# Fitting a nanobody to a SpoIIAA-like protein from Ekhidna

This site posed the problem of covering greasy side chains while accommodating the charges and backbone groups between them. On the target, a SpoIIAA-like protein from Ekhidna, helices and loops present leucine, isoleucine, phenylalanine and methionine alongside lysine and glutamate. All structures and binding effects described here were computed, and none was measured.

Target sequence: MQGLYTEIHNEKEIVVIDYSIVPHELEFDLMKYSLEYITKYERTSALVLEIISRVKLKQEILDYFPQYFDEIKGHVKRWGSVGFGKLIFKEMIDTKLITPRPGENRNIDWFETKEEALEFLIQDYQ

Starting nanobody: ELQLVESGGGLVQAGGSLTVSCAASGFTKSKNVGGWSRQAPGKERELVAAIFKEGSTTYADTVKGRFTISRDNAKNTLYLQMNSLKPEDTAMYYCAKLDFRPRGLRIYWGQGTQVTVSG

Folding the sequences together gives this model.
Amino acid sequence: MQGLYTEIHNEKEIVVIDYSIVPHELEFDLMKYSLEYITKYERTSALVLEIISRVKLKQEILDYFPQYFDEIKGHVKRWGSVGFGKLIFKEMIDTKLITPRPGENRNIDWFETKEEALEFLIQDYQ
Amino acid sequence: ELQLVESGGGLVQAGGSLTVSCAASGFTKSKNVGGWSRQAPGKERELVAAIFKEGSTTYADTVKGRFTISRDNAKNTLYLQMNSLKPEDTAMYYCAKLDFRPRGLRIYWGQGTQVTVSG
């Protein structure tokens, strides 16, 4: 599907979800497709780069997000977002709309540039 | 009783400034997330600015540096100061309240106020 592709960085496969290259009316379809794609990854293995250019506040997307987060989180090693959303995500955690597993919030972060997000995604802990 | 009423819209020349405001009425005393969205003809509604309970703000790239969101908690009023207006800023501007609860996020909208920027 347009907007989801993979890149290789430092010999690691990065799943890219790029909302900036799809029409606004397809953003929910891309969201649903990304769930299907990433849930095929082994437990705690996917490295995900998300690129966000705008936010459209649609009730159907917001209603879906808790289910999306609950289903996808078990498959993700690291999730780096470029763009908008950090403060909204923090409010979702603070209000218990979503509940990360212990330590999971250290594997999700927001960045100003793709390069910063990639550095986060490809890092190795020794 | 969740009523949001916008005011302050109008016709303004390109390069001009305008402030729109949003009064919340009823028993909502929310210090949570307030926001402004806009909808241009034939387009979907999009968020342009939000302000969070601790005072942090965020802006869409298309308005960053030109628009300022603020609130007056004593008056239960949300503001959007718009400077350096462009014709592409022409839209119906909607006040929003984002209600974050364990059961779900809900968006409450006002009726909107029209901003028209002429070149």

Numbering runs sequentially along each chain, without an antibody scheme, and residues are the nanobody's unless marked as the target's. Each round began from the template, meaning the best design up to that point.

## Round 1: I107K

I107K probably impaired binding severely, going by the prediction. In CDR3, I107 had rested against target L57 and L62 and made a backbone hydrogen bond to target Q59. The lysine variant could not be placed reliably, plausibly because burying a charge between leucines is costly.

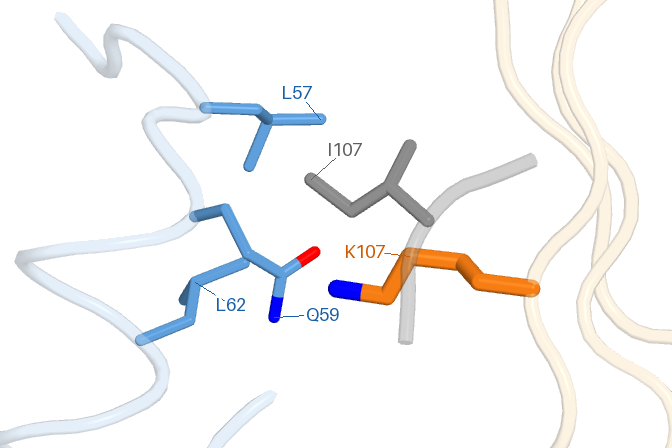
I107K overlaid on the earlier pose near target L57, Q59 and L62, with the old side chain gray, the new one orange and target residues blue. In every panel, a dashed line is a polar contact in that particular model; some don't hold up in repeat predictions, and the text doesn't count them.

## Round 2: R106P

Predicted binding strength for R106P seemed far lower than for the template. This CDR3 arginine had only grazed target Q59 and D63, yet the variant had no dependable pose. Proline may have distorted the backbone between L105 and I107, both hydrogen bonded to target Q59.

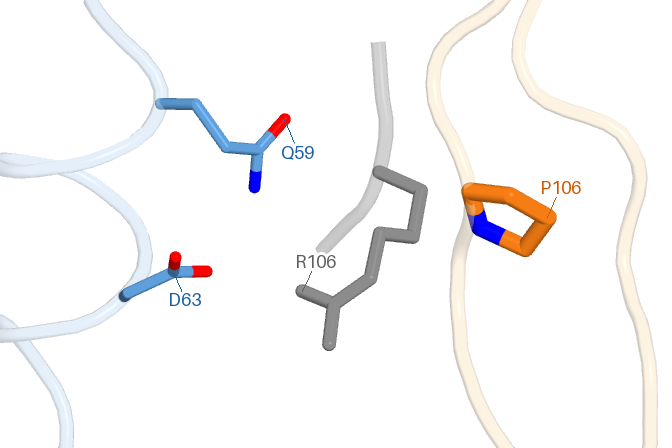
R106P overlaid on the earlier pose, beside target Q59 and D63.

## Round 3: P102L+G104T+L105F

According to the structural model, P102L+G104T+L105F decreased binding. In CDR3, P102 and G104 had brushed target L97, while L105 lay against target L62 and bonded through backbone to target Q59. The new pose was uncertain. Crowding or an altered loop shape could have been responsible, but no mutation was isolated.

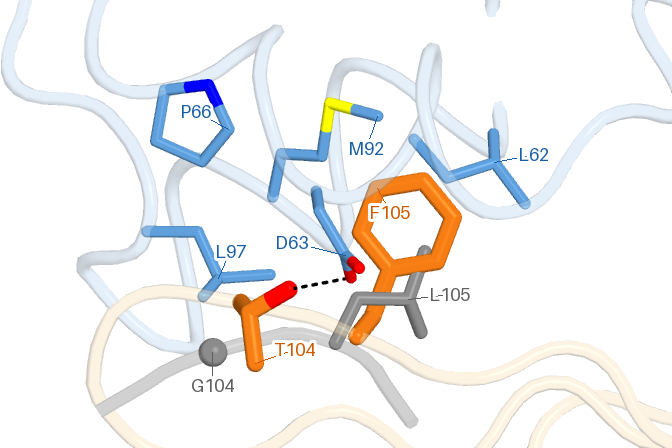
L105F and G104T with target L62, D63, P66, M92 and L97.

## Round 4: R101S

R101S probably improved binding in the model and was carried forward. The CDR3 arginine had skimmed target L97, and serine skimmed target T95 and L97. Elsewhere, V33 lost its packing with target E91, as did L47 with target L57, so the contacts did not explain the gain.

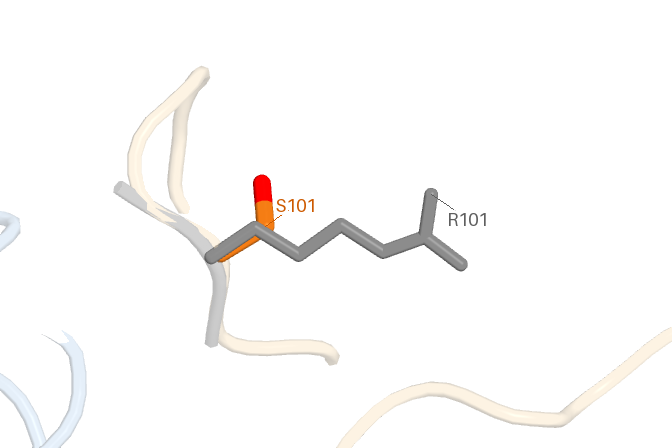
R101S, with no target residue near enough to draw.

## Round 5: F52Y+F100L+R106Y

Computed binding for F52Y+F100L+R106Y seemed much weaker than for the template. F52 in CDR2 had covered target L87 and I88. In CDR3, F100 had spanned target I88, E91, M92 and T95, and R106 had leaned on target Q59. No trustworthy pose emerged, and the blame could not be divided among the three.

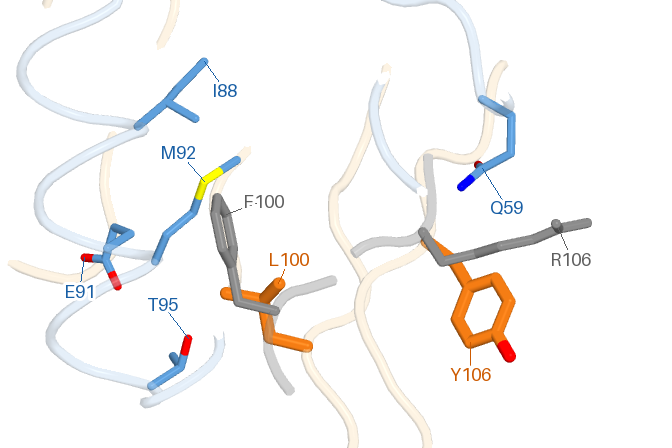
F100L and R106Y overlaid on the earlier pose, near target Q59, I88, E91, M92 and T95.

## Round 6: K31T

The structural model indicated that K31T decreased binding. Neither lysine nor threonine at this CDR1 position kept a steady contact with the target, which left the loss unexplained.

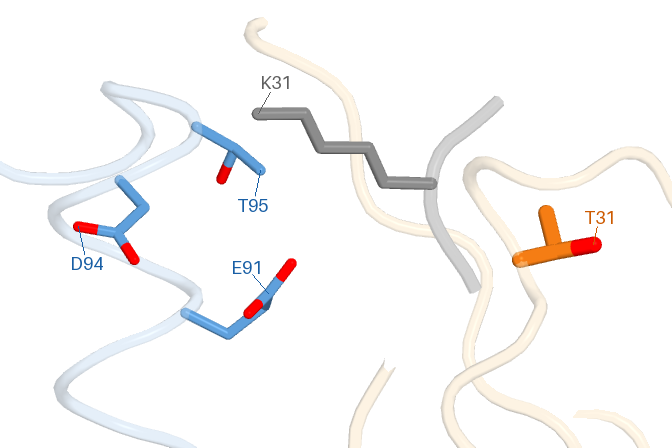
K31T with target E91, D94 and T95.

## Round 7: F100Q

F100Q was predicted to impair binding. Of the phenylalanine's partners, target I88, E91, M92 and T95, glutamine kept only the last.

The pose shifted: V33 met target E91, framework E44 hydrogen bonded to target H24, and E54 in CDR2 left the like charge of target E91 for a salt bridge with target K90. These gains apparently could not replace a broad ring lying on a partly hydrophobic helix face.

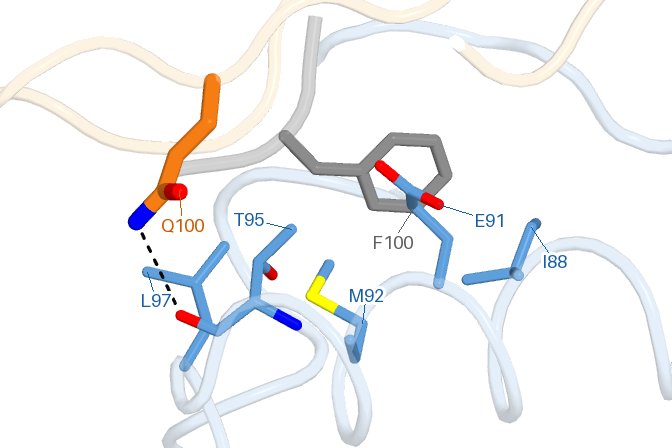
F100Q with target I88, E91, M92 and T95.

## Round 8: F100Y+P102Y+I107T

Modelled binding strength for F100Y+P102Y+I107T seemed far below the template's, and no pose was convincing. F100 had covered the helix around target M92, P102 had grazed target T95 and L97, and I107 had met target L57, Q59 and L62. Adding hydroxyls to two greasy contacts may have hurt, as may removing the proline.

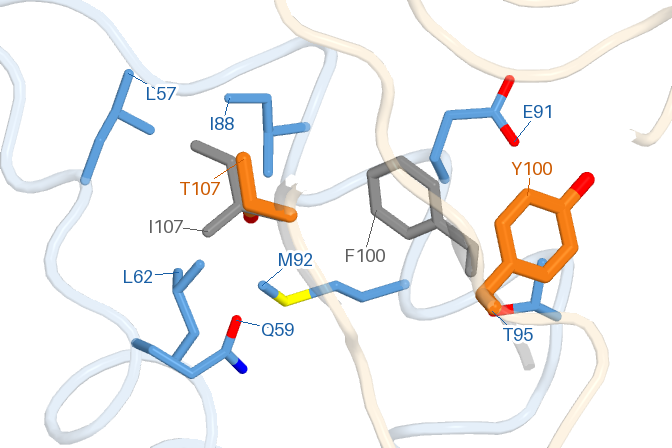
F100Y and I107T overlaid on the earlier pose, near target L57, L62, I88 and M92.

## Round 9: K53N

According to the structural model, K53N decreased binding. The CDR2 lysine had made only slight contact with target E91, whereas asparagine hydrogen bonded to it. Perhaps a positive charge near that glutamate was worth more than a neutral hydrogen bond.

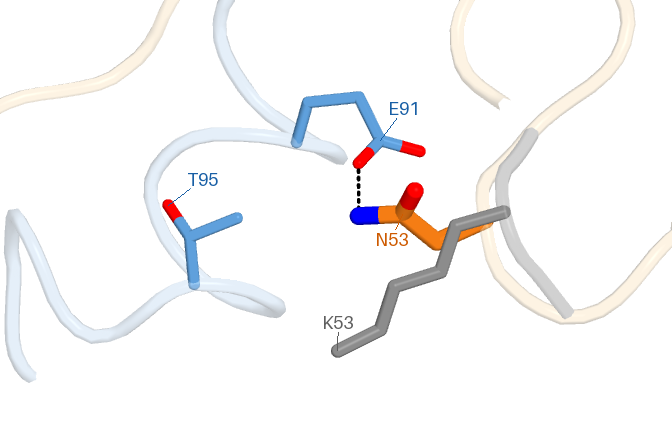
K53N near target E91 and T95, with the old binder overlaid on the new pose.

## Round 10: S101G+P102R+R106G

S101G+P102R+R106G probably impaired binding greatly, as modelled. S101 and P102 had lightly touched target T95 and L97, and R106 had rested on target Q59. The variant found no reliable placement, possibly because adding two glycines and removing a proline left CDR3 too flexible.

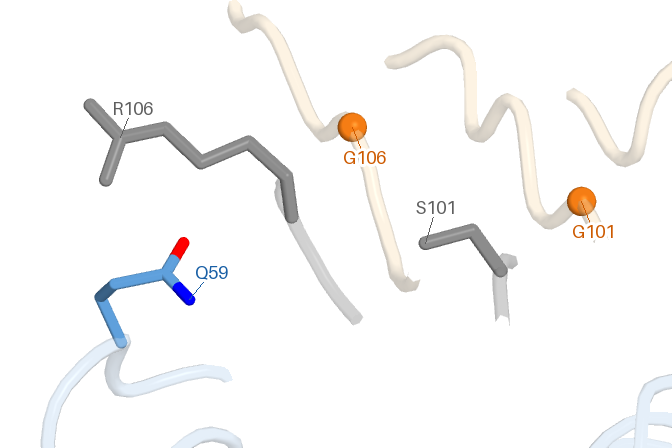
R106G and S101G overlaid on the earlier pose, beside target Q59.

## Round 11: S56E+L98Y+F100M

Predicted binding for S56E+L98Y+F100M seemed far weaker than for the template. S56 in CDR2 had brushed target L87, while L98 and F100 in CDR3 had both pressed on target I88. The new pose was unresolved. Losing the F100 ring was a plausible cause, given round 7, though the other mutations may have contributed.

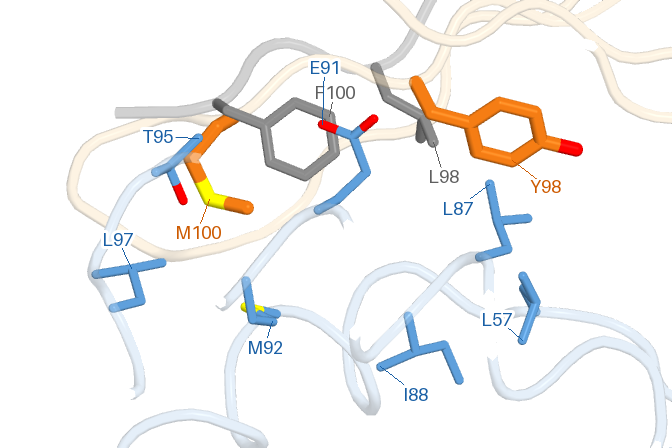
F100M and L98Y with target L57, L87, I88, E91 and M92.

## Round 12: T58E

In the structural model, T58E increased binding, and it joined R101S in the template. This CDR2 threonine had packed only against target F84. Glutamate extended that packing across target G85, K86 and L87 and hydrogen bonded to the backbone of target G85 through I88.

There a target loop runs into a helix, and a helix's first turn has free NH groups that suit a carboxylate, so the glutamate likely acted as a cap. Elsewhere, V33 and L47 regained target E91 and L57 respectively, and E44 hydrogen bonded to target H24.

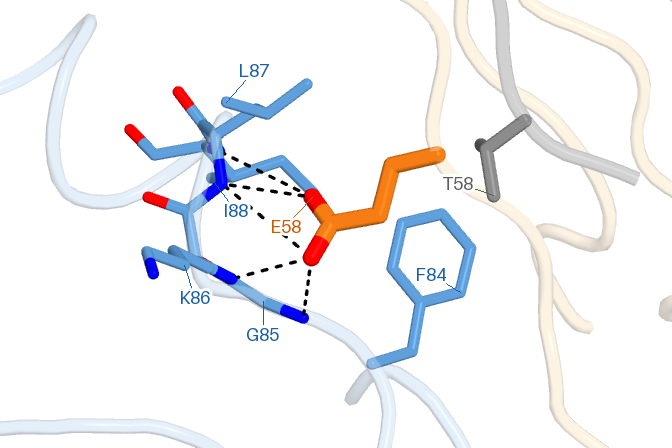
T58E with target F84, G85, K86, L87 and I88.

## Round 13: K31G

K31G probably made no difference to computed binding, so the template kept its lysine. That residue had no lasting contact, and glycine only grazed target E91 and T95. The contacts did not show why glycine was tolerated when threonine, on an earlier template, was not.

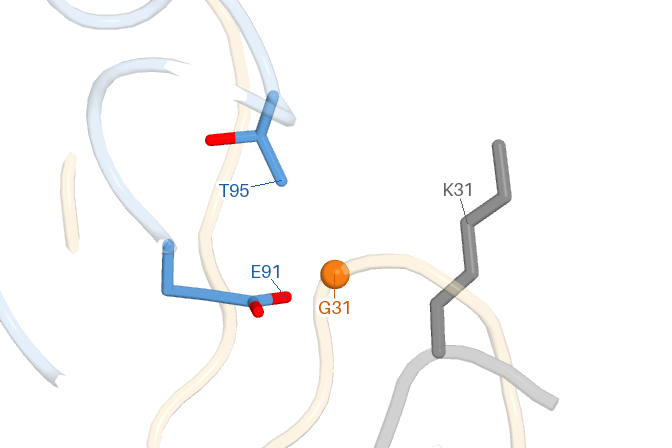
K31G with target E91 and T95.

## Round 14: S56N

Expected binding strength for S56N seemed level with the template, and the mutation was not kept. Asparagine turned serine's light touch on target L87 into real packing, but a polar amide presumably gained little from lying against leucine.

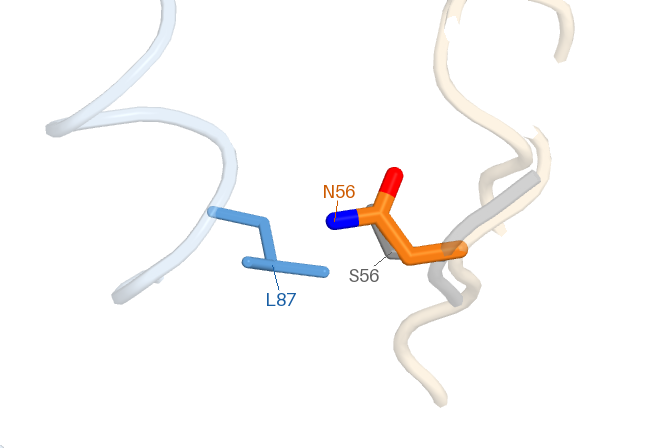
S56N beside target L87.

## Round 15: F52A

According to the structural model, F52A increased binding, and it entered the template. Phenylalanine had contacted target L87, I88 and E91, while alanine reached only target L87. However, A50 now packed against target F84, L98 against target I88, and I107 against target Q59. Removing the ring may have let the surrounding surface settle closer.

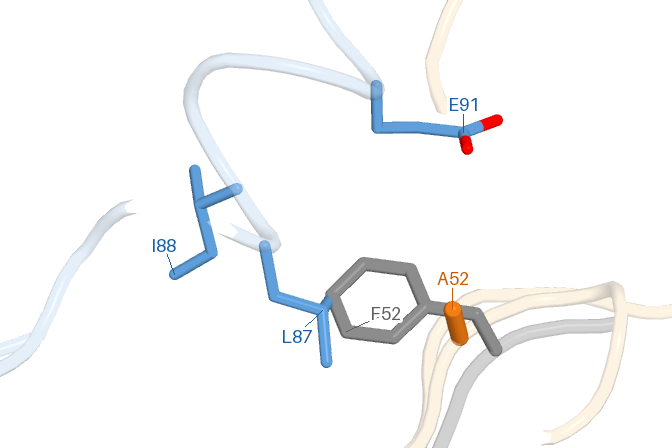
F52A with target L87, I88 and E91.

## Round 16: E54N

E54N probably left predicted binding unchanged and was not retained. Asparagine removed the like charge near target E91 but made no steady contact itself. The repulsion may have been weak to begin with, perhaps screened by water.

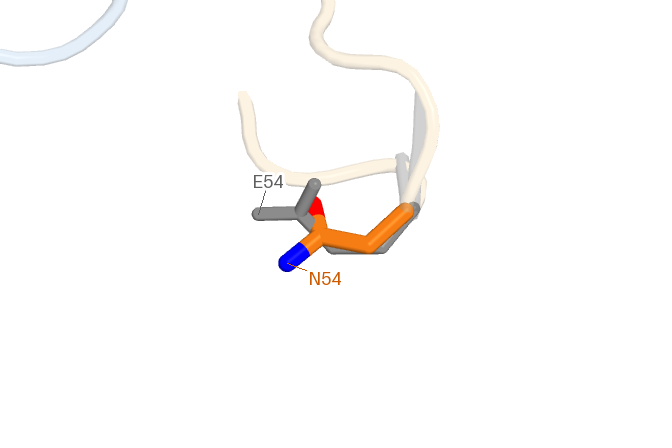
E54N, with no target residue within drawing range.

## Round 17: K29L+G34M+L98F

Modelled binding for K29L+G34M+L98F seemed stronger than for the template, and all three were carried forward. Neither CDR1 position, 29 or 34, held a target contact before or after. F98 kept the leucine's partners, target L57 and I88, and framework R45 gained packing with target L57.

Meanwhile, E44 lost its packing with target K56, A50 left target F84, and L47 lost its backbone hydrogen bond to target V55. The larger ring may have filled space better, but indirect help from CDR1 was also possible.

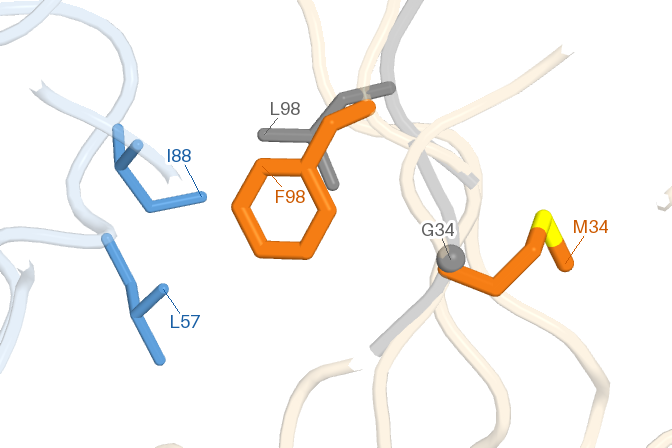
L98F and G34M with target L57 and I88.

## Round 18: R106L

The structural model showed R106L leaving binding unaffected, so the template stood. Both side chains just brushed target Q59, and a new salt bridge from E44 to target K58 brought no evident benefit. Arginine thus looked dispensable, which supported a backbone explanation for round 2.

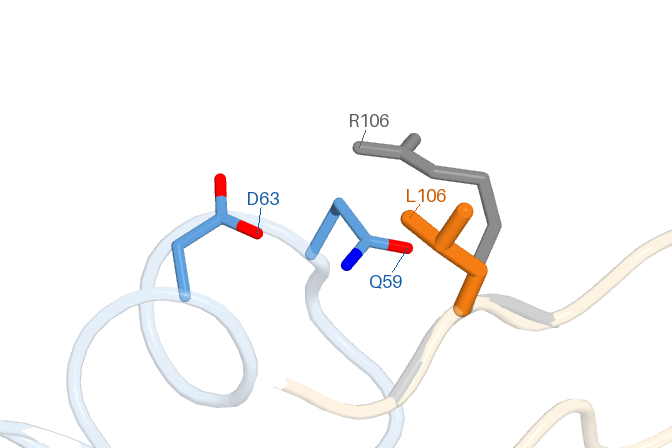
R106L with target Q59 and D63.

## The best design and what this target wants

The best design came from round 17 and carried K29L+G34M+F52A+T58E+L98F+R101S. It was predicted to bind far better than the start, with a confidently modelled interface.

Final sequence: ELQLVESGGGLVQAGGSLTVSCAASGFTLSKNVMGWSRQAPGKERELVAAIAKEGSTEYADTVKGRFTISRDNAKNTLYLQMNSLKPEDTAMYYCAKFDFSPRGLRIYWGQGTQVTVSG

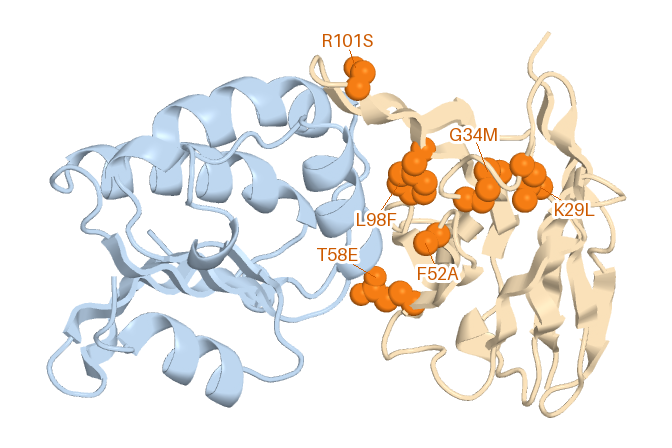
The final complex, with the target pale blue, the binder pale orange and side chains that differ from the start as orange spheres.

The predictions favored a hydrophobic CDR3 face: phenylalanine at 100 against target I88, E91, M92 and T95, a nonpolar residue at 98 between target L57 and I88, and aliphatic L105 and I107 over target L62. Single mutations supported this at 100 and 107, while 98 and 105 changed only in combinations. Framework R45, L47 and W109 also covered target L57, though they were never varied.

In CDR2, the predictions favored glutamate at 58 to meet the backbone of target G85 to L87, a small side chain at 52, and lysine at 53, which ended in a salt bridge with target E91. At the edge of the CDR3 contact, serine was preferred to arginine at 101.

They disfavored lysine at 107, glutamine at 100, proline at 106 and, for unclear reasons, threonine at 31. Extra contacts alone were a poor guide, since a new hydrogen bond at 53 came with weaker predicted binding, while trimming the side chain at 52 strengthened it.